User: One phenylalanine on my target is surrounded by side chains from a nanobody (VHH). The target is elongation factor 1-beta from Candidatus Micrarchaeota, possibly a single domain of it.

Target: MGTAAVIIKVFPESPEMLEKVKCSIQNELKPYKLEEEEVAFGMKALKVTILVKDSSGGSDIEEKLKKIPGVSEVQTEEVTLI

Starting nanobody: QVQLVETGGGLVQPGGSLRLSCTASGYAASMYIDNWVRQAPGKGLEWLSGIFNRSGGTYYVDSVKGRFTISRDNAKNTLYLQMNSLQPDDTAVYFCARVDFGPGGDEYEYWGQGTQVTVSS

Co-folded model of the target and the binder:
Amino acid sequence: MGTAAVIIKVFPESPEMLEKVKCSIQNELKPYKLEEEEVAFGMKALKVTILVKDSSGGSDIEEKLKKIPGVSEVQTEEVTLI
Amino acid sequence: QVQLVETGGGLVQPGGSLRLSCTASGYAASMYIDNWVRQAPGKGLEWLSGIFNRSGGTYYVDSVKGRFTISRDNAKNTLYLQMNSLQPDDTAVYFCARVDFGPGGDEYEYWGQGTQVTVSS
């Protein structure tokens, strides 16, 4: 099929962990894009864009992200065919 | 479509404890953060604590860490704030608020009406 862009929001377990989590995601998953995003109440999250062939790989990505030290929660926001 | 109702406020002496409850009804997104926010007389809103519905992960502002504990009972769809070692400057209206994370990354905020907590001798 084609390539899909999977966009996942990643919440650190504390503000102090944000940079460490960001570095770990960069090194371990090498995402297509990694951005900081402000969410409600001044909290910050990471917006991770990963390219996959065939969208069936998306759930595996959430599992990998949840295992990174300092990650509290992940949510897939979007899967878009490119 | 989400309704939030706080209960448990009241008058308490310094050093005392109080447990606030917030019952949610209506539609629930698959992922949301429930929060406690307070507003002291003549002051702006101060966020205190949040909890993720799926992971149960908790956040606290430093000023209440160790004294306040946020928790959820998912079966009752109820959010709690256990407040210990209360002092007069904890006097405020306490609100529960929910942030839903919808498809495409949209965020929606829902607020309760607030419950008054007064700490005075």
């Amino acid at each position: 099929m084609g390539t899909a862009a999977v966009i996942i929001k990643v919440f650190p377990e504390s503000p102090e962990m944000l940079e460490k989590v960001k570095c770990s995601i960069q090194n371990e998953l090498k995402p297509y894009k990694l951005e900081e995003e402000e969410v409600a109440f001044g909290m910050k999250a990471l917006k991770v864009t990963i390219l996959v062939k065939d969208s069936s790989g998306g759930s595996d990505i959430e599992e990998k992200l949840k295992k990174i030290p300092g990650v509290s929660e992940v949510q897939t926001e979007e899967v878009t065919l490119i | 479509q989400v309704q939030l109702v706080e209960t448990g406020g009241g008058l308490v002496q310094p050093g005392g404890s109080l447990r606030l409850s917030c019952t949610a009804s209506g539609y629930a997104a698959s992922m949301y953060i429930d929060n406690w926010v307070r507003q002291a007389p003549g002051k702006g809103l101060e966020w205190l604590s949040g909890i993720f519905n799926r992971s149960g992960g908790t956040y606290y502002v430093d000023s209440v860490k160790g004294r306040f504990t946020i928790s959820r009972d998912n079966a009752k769809n109820t959010l709690y704030l256990q407040m210990n070692s209360l002092q007069p400057d904890d006097t405020a209206v306490y609100f529960c608020a929910r942030v839903d994370f919808g498809p495409g990354g949209d965020e929606y905020e829902y607020w309760g009406q607030g419950t008054q907590v007064t700490v005075s001798s």

How do they fit together?

Expert: That residue is target Phe41, enclosed by binder Asn35, Val37, Trp47, Ala97, Val99 and Trp111, numbered sequentially rather than by an antibody scheme. Target Phe11 centers another hydrophobic patch, covered by binder Met31, Ile33, Phe52 and Phe101. The binder's CDR2 and CDR3 loops also hydrogen-bond along the target strand from Ser72 to Glu77. Every structure and binding outcome here is computed, with nothing measured.

User: The first candidate carries N35T, R54Y and E107R. Binder Asn35 touches target Phe41, while Arg54 and Glu107 form salt bridges to target Glu73 and Lys9. What happens?

Expert: Predicted affinity is lower, so the starting design remains the parent sequence. No reliable binding geometry emerges. Losing both salt bridges and putting a positive charge near target Lys9 are plausible causes.

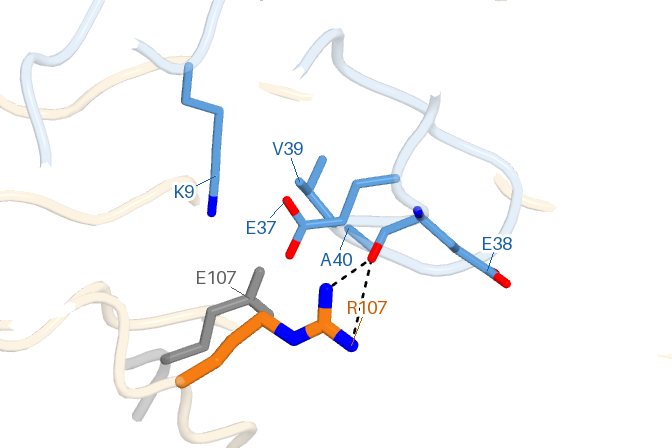
E107R near target Lys9, Val39 and Ala40, with the old side chain gray, the new one orange and target residues blue. Here and below, any dashes link polar atoms that lie close in one sampled model; the description keeps to bonds found in a majority of the models.

User: What about I33M? The isoleucine lies against target Phe11 and Met43.

Expert: Predicted binding is essentially unchanged, and the mutation is not kept. Methionine retains target Met43 but gives up Phe11, suggesting that this position need not reach both.

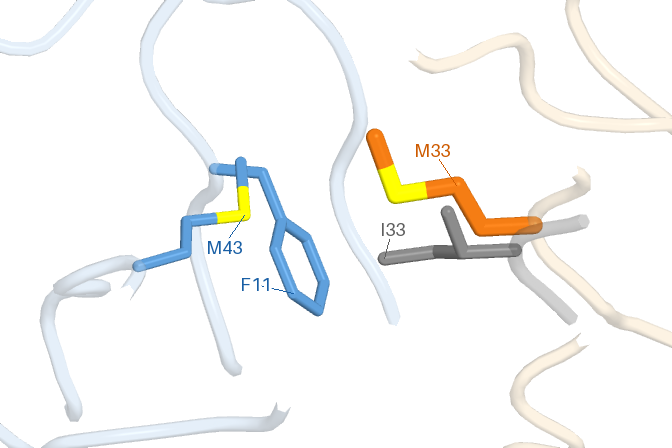
I33M beside target Phe11 and Met43.

User: And M31L with P103Y? Binder Met31 contacts target Phe11, Glu73 and Gln75, while Pro103 only grazes target Glu77.

Expert: The modelled interface improves, and this becomes the parent sequence. Leucine keeps the methionine's partners. Tyrosine lies along target Glu77 and Glu78 and hydrogen-bonds to the Val79 backbone. Covering more of that strand probably helps, although neither mutation is tested alone.

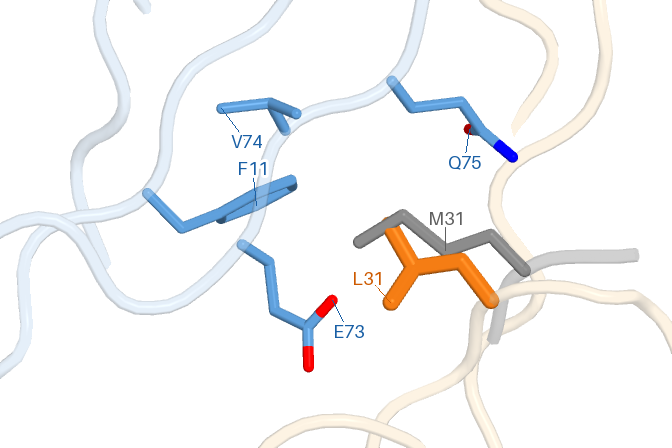
M31L among target Phe11, Glu73 and Gln75.

User: How do L31N and Y59R fare? Binder Leu31 touches target Phe11, Glu73 and Gln75. Binder Tyr59 hydrogen-bonds to the target's Pro12 backbone and rests against its Glu13, Ser14, Pro15 and Met43.

Expert: The predicted effect is neutral, so the parent sequence stays. Asparagine hydrogen-bonds to target Gln75, and arginine keeps the Pro12 bond while touching target Phe11, Glu13, Met43 and Ser72. The binder shifts and its Arg54 loses the salt bridge, so gains and losses may cancel.

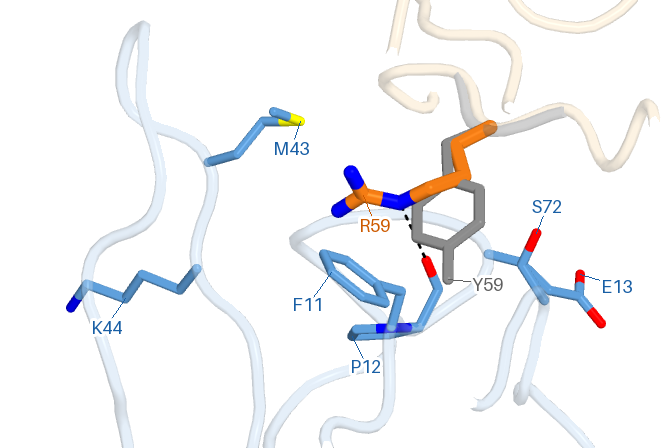
Y59R near target Phe11, Pro12, Glu13 and Met43, with the old binder laid onto the new pose.

User: Consider I33M, G102P and Y108E. Binder Ile33 now contacts target Met43, Gly102 brushes target Gln75, and Tyr108 has no consistent partner.

Expert: The calculation disfavors this candidate. The new residues behave much like the old, but binder Phe101 and Glu107 lose target Val39, and Glu107 sits near the like charges of target Glu37 and Glu77. Replacing flexible glycine with proline may distort CDR3.

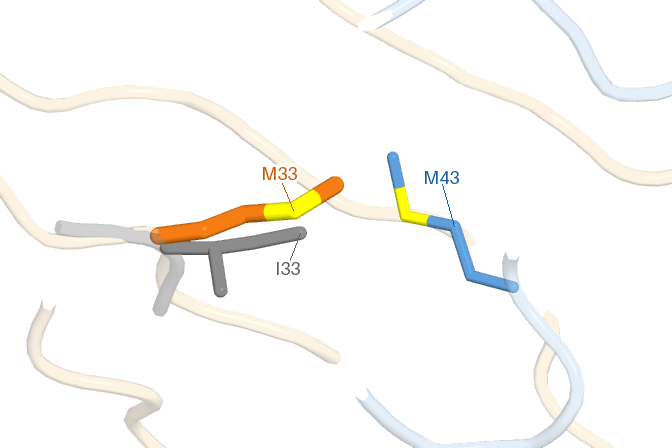
I33M next to target Met43.

User: What of L31F with Y103P? The leucine meets target Phe11, Glu73 and Gln75, and the tyrosine spans target Glu77 to Val79.

Expert: Together they are predicted to impair binding. Phenylalanine keeps the leucine's partners, but proline makes no lasting contact, and binder Phe101 and Gly104 lose their backbone hydrogen bonds to target Gln75 and Glu77. The tyrosine may help hold CDR3 against that strand.

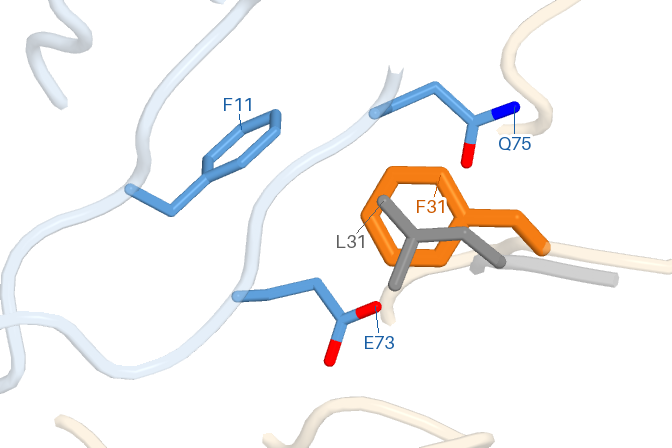
L31F among target Phe11, Glu73 and Gln75.

User: Binder Phe52 sits against target Phe11 and Glu73. What does F52R do?

Expert: Predicted affinity is much lower, and the binder cannot be placed with confidence. Arginine might seem a match for target Glu73, but the likelier need is a nonpolar face against Phe11, where burying a charge would be costly.

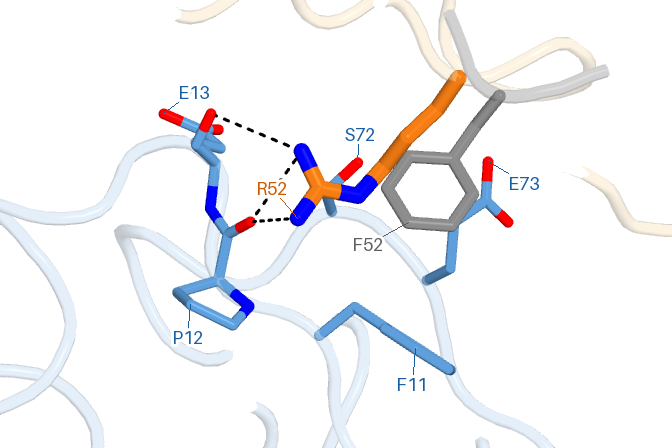
F52R near target Phe11, Ser72 and Glu73.

User: And F101Q? This ring touches target Phe11 and Val39, and its backbone hydrogen-bonds to target Gln75.

Expert: The modelled interface deteriorates. Glutamine only skims target Lys9, Phe11 and Val39, while binder Gly104 and Glu107 lose their hydrogen bonds to the target backbone. The ring seems both to cover a hydrophobic patch and to brace the surrounding loop.

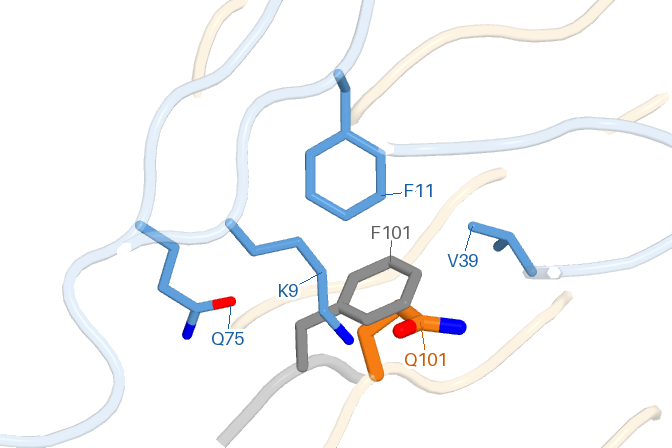
F101Q beside target Lys9, Phe11, Val39 and Gln75.

User: How about N35F with T58H? The asparagine borders target Phe41, and the threonine has only a glancing contact with target Glu13.

Expert: The predicted effect is negative. Histidine stays peripheral, and phenylalanine reaches target Phe41 and Met43, but binder Val99 loses target Ala40 and Phe41. The added ring may crowd a pocket that is already filled.

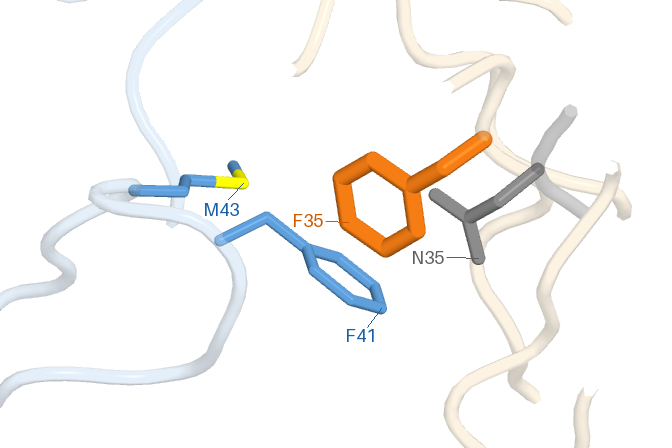
N35F beside target Phe41 and Met43.

User: Another candidate combines Y59N, A97I and V99W. The tyrosine covers target Pro12 to Pro15 and Met43. The alanine and valine flank target Phe41, with valine also touching Ala40.

Expert: It is strongly disfavored by the calculation. With no dependable complex to inspect, I can only infer that the larger side chains leave too little room for target Phe41, while asparagine covers less of the target loop.

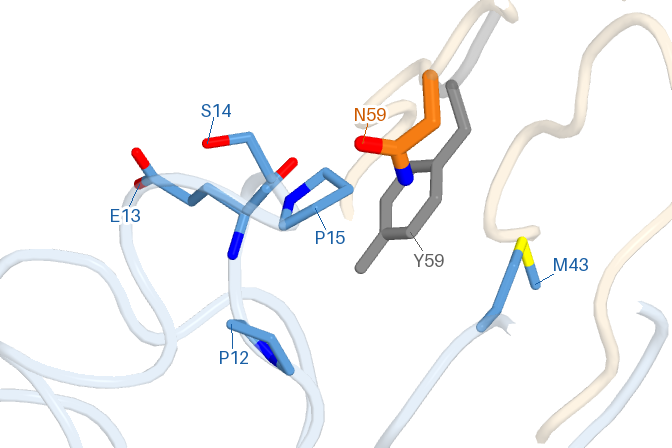
Y59N near target Pro12, Glu13, Ser14, Pro15 and Met43.

User: What about S30D, G57T and Y108E? The serine grazes target Gln75, the glycine grazes target Ser72, and the tyrosine has no stable contact.

Expert: Predicted affinity is higher, and all three enter the parent sequence. Threonine nestles against target Glu13 and Ser72 and hydrogen-bonds to the latter, although binder Tyr59 loses target Glu13, Ser14 and Pro15. Binder Asp30 remains marginal and Glu108 finds no partner. Threonine is thus the likeliest contributor, but its effect is not isolated.

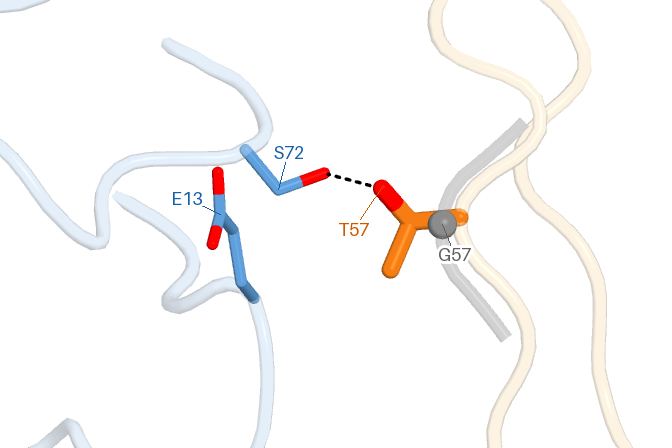
G57T beside target Glu13 and Ser72.

User: Take L31F, Y59G and V99I. The leucine contacts target Phe11, Glu73 and Gln75, the tyrosine target Pro12 and Met43, and the valine target Ala40 and Phe41.

Expert: The modelled interface deteriorates sharply. Phenylalanine keeps the same partners and isoleucine adds target Val39, but glycine loses the Pro12 hydrogen bond and the Met43 contact. Binder Ser55 also loses hydrogen bonds to target Ser72 and Glu73, so removing the tyrosine may loosen CDR2.

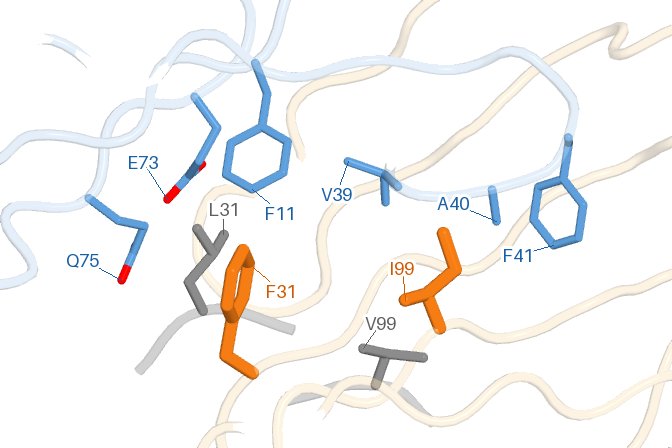
L31F and V99I with target Phe11, Val39, Ala40, Phe41, Glu73 and Gln75.

User: And L31M with T57S? The leucine still meets target Phe11, Glu73 and Gln75, and the threonine meets target Glu13 and Ser72.

Expert: This pair is predicted to impair binding severely. Methionine keeps the leucine's partners. Serine still hydrogen-bonds to target Ser72 but loses the threonine's packing, and binder Ser55 loses a hydrogen bond to target Glu73. The missing methyl group may matter, though these small changes hardly explain so large a drop.

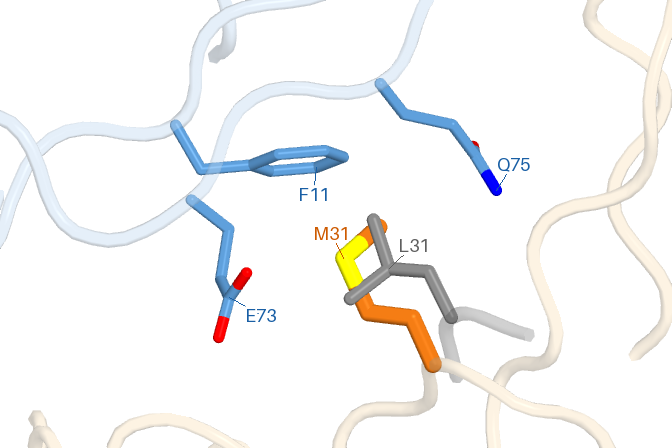
L31M among target Phe11, Glu73 and Gln75.

User: Binder Ile33 rests on target Met43. What does I33L do?

Expert: The calculation favors it, and it joins the parent sequence. Leucine also rests on target Met43, while binder Tyr59 regains target Glu13 and binder Leu31 loses target Phe11. Branching farther from the backbone may fit better, but the contacts give no clear explanation.

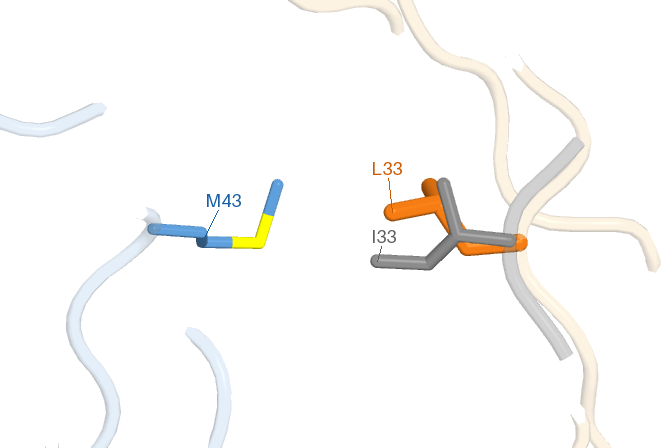
I33L next to target Met43.

User: How do F52Y, T57N and Y59V fare? The phenylalanine touches target Phe11 and Glu73, the threonine target Glu13 and Ser72, and the tyrosine target Pro12, Glu13 and Met43.

Expert: The predicted effect is strongly negative. Binder Tyr52 and Asn57 keep the old partners, and Asn57 adds a hydrogen bond to the target's Glu13 backbone. Valine, however, reaches only target Pro15, and binder Val99 loses target Phe41. Shortening position 59 is a plausible cause, though the other mutations may contribute.

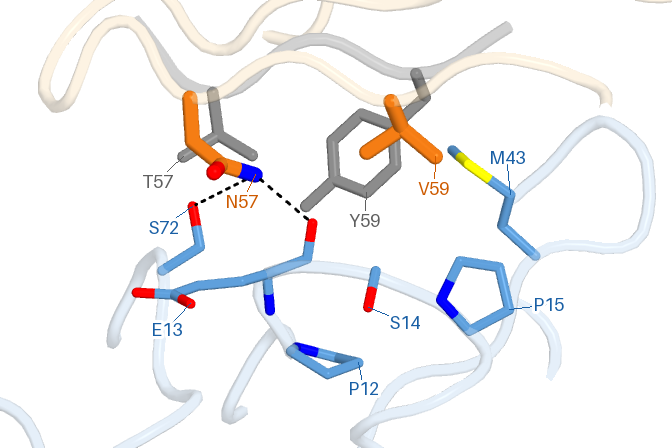
T57N and Y59V with target Pro12, Glu13, Pro15, Met43 and Ser72.

User: What about F52V alone, replacing the ring that meets target Phe11 and Glu73?

Expert: Predicted affinity is far lower. Valine keeps target Glu73 but misses Phe11, and binder Ser55 and Glu107 lose hydrogen bonds to target Glu73 and Ala40. Alongside F52R, this suggests that the position needs a ring's reach as well as nonpolar character.

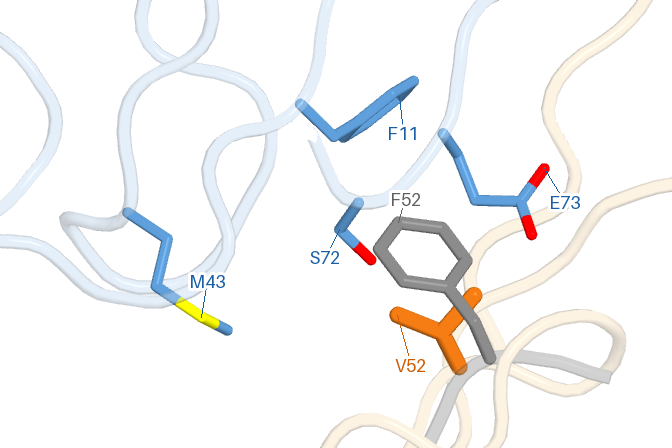
F52V near target Phe11, Met43, Ser72 and Glu73.

User: Consider T57S, Y103I and E107Y. The threonine contacts target Glu13 and Ser72, and the tyrosine target Glu77 to Val79. The glutamate pairs with target Lys9 and engages Val39 and Ala40 beside it.

Expert: This candidate is disfavored by the calculation. Serine retains only the hydrogen bond to target Ser72, and isoleucine finds no regular partner. Binder Tyr107 touches target Val39 and hydrogen-bonds to its backbone, but cannot replace the salt bridge. Any of these losses could contribute.

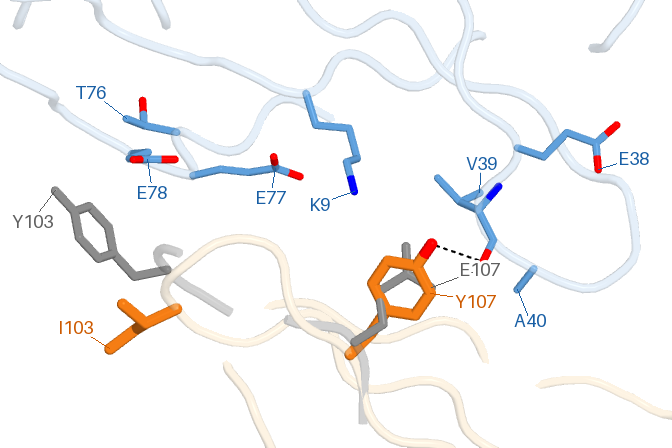
E107Y and Y103I with target Lys9, Val39, Ala40, Glu77 and Glu78.

User: And L33R with Y103T? The leucine lies on target Met43, and the tyrosine along target Glu77 to Val79.

Expert: They are predicted to impair binding. Arginine still contacts target Met43, whereas threonine merely brushes target Thr76 and Glu77. Threonine is probably too short to bond to target Val79, and a charge beside the methionine may add a penalty.

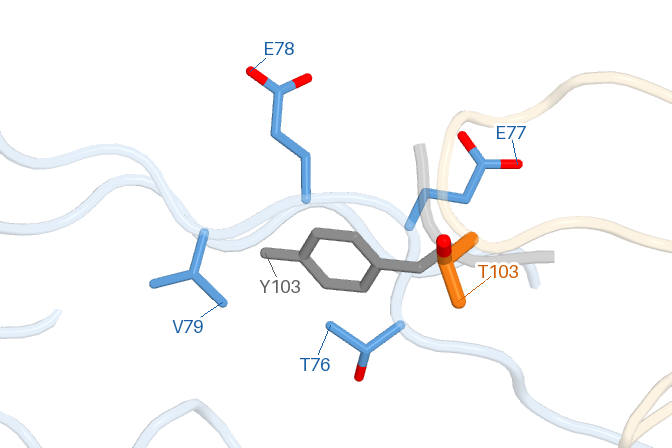
Y103T beside target Thr76, Glu77, Glu78 and Val79.

User: What happens with N35P and F101K? The asparagine borders target Phe41, and the phenylalanine touches target Phe11 while its backbone bonds to target Gln75.

Expert: Predicted affinity is much lower, and no trustworthy arrangement of the two proteins appears. Proline may disturb the binder strand that lines the pocket, while lysine brings a charge to a hydrophobic patch. Their effects cannot be separated.

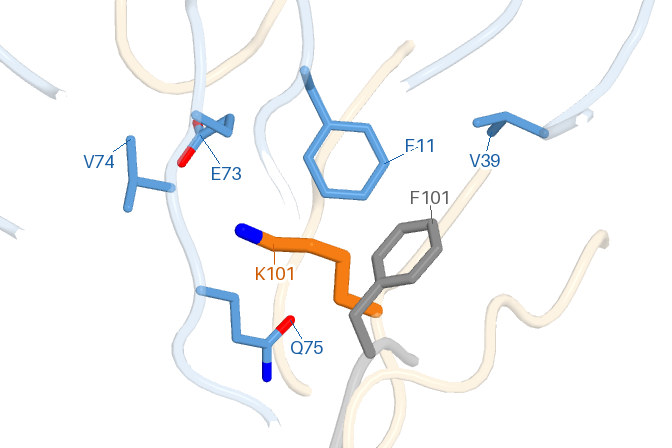
F101K near target Phe11, Val39 and Gln75.

User: Which design is best overall?

Expert: The one carrying S30D, M31L, I33L, G57T, P103Y and Y108E. Its predicted affinity is far higher than the starting design's, and its interface is modelled with confidence.

Final nanobody: QVQLVETGGGLVQPGGSLRLSCTASGYAADLYLDNWVRQAPGKGLEWLSGIFNRSGTTYYVDSVKGRFTISRDNAKNTLYLQMNSLQPDDTAVYFCARVDFGYGGDEEEYWGQGTQVTVSS

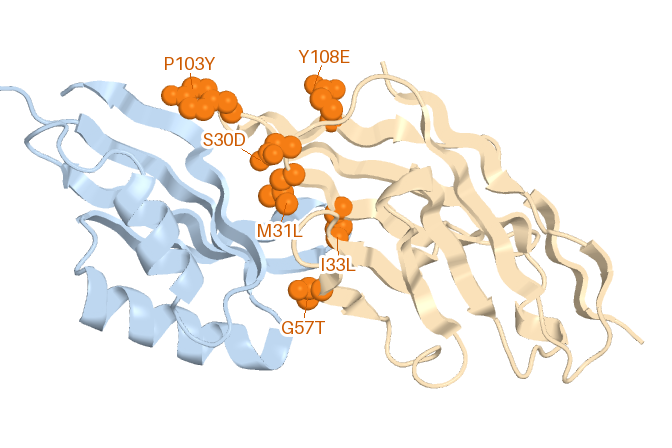
The final complex, with the target pale blue, the binder pale orange and side chains that differ from the start as orange spheres.

User: So what does this target want from a binder?

Expert: The predictions favor an uncrowded pocket for target Phe41, with modest side chains at binder positions 35, 37, 97 and 99 alongside Trp47 and Trp111. Against target Phe11 they favor phenylalanine at binder positions 52 and 101, and against target Met43, leucine at 33. Single mutations support those last three choices.

The other preferences rest on combined mutations and are less certain. They include leucine at binder position 31, threonine at 57 against target Ser72, and tyrosines at 59 and 103, long enough to hydrogen-bond to the target backbone at Pro12 and Val79. Binder Arg54 and Glu107 complement the charges of target Glu73 and Lys9, while binder Ser55 and Gly104 hydrogen-bond along the target strand.

The predictions argue against adding bulk around target Phe41, putting small or polar residues in place of the rings on target Phe11, shortening either tyrosine, or giving up the salt bridge to target Lys9.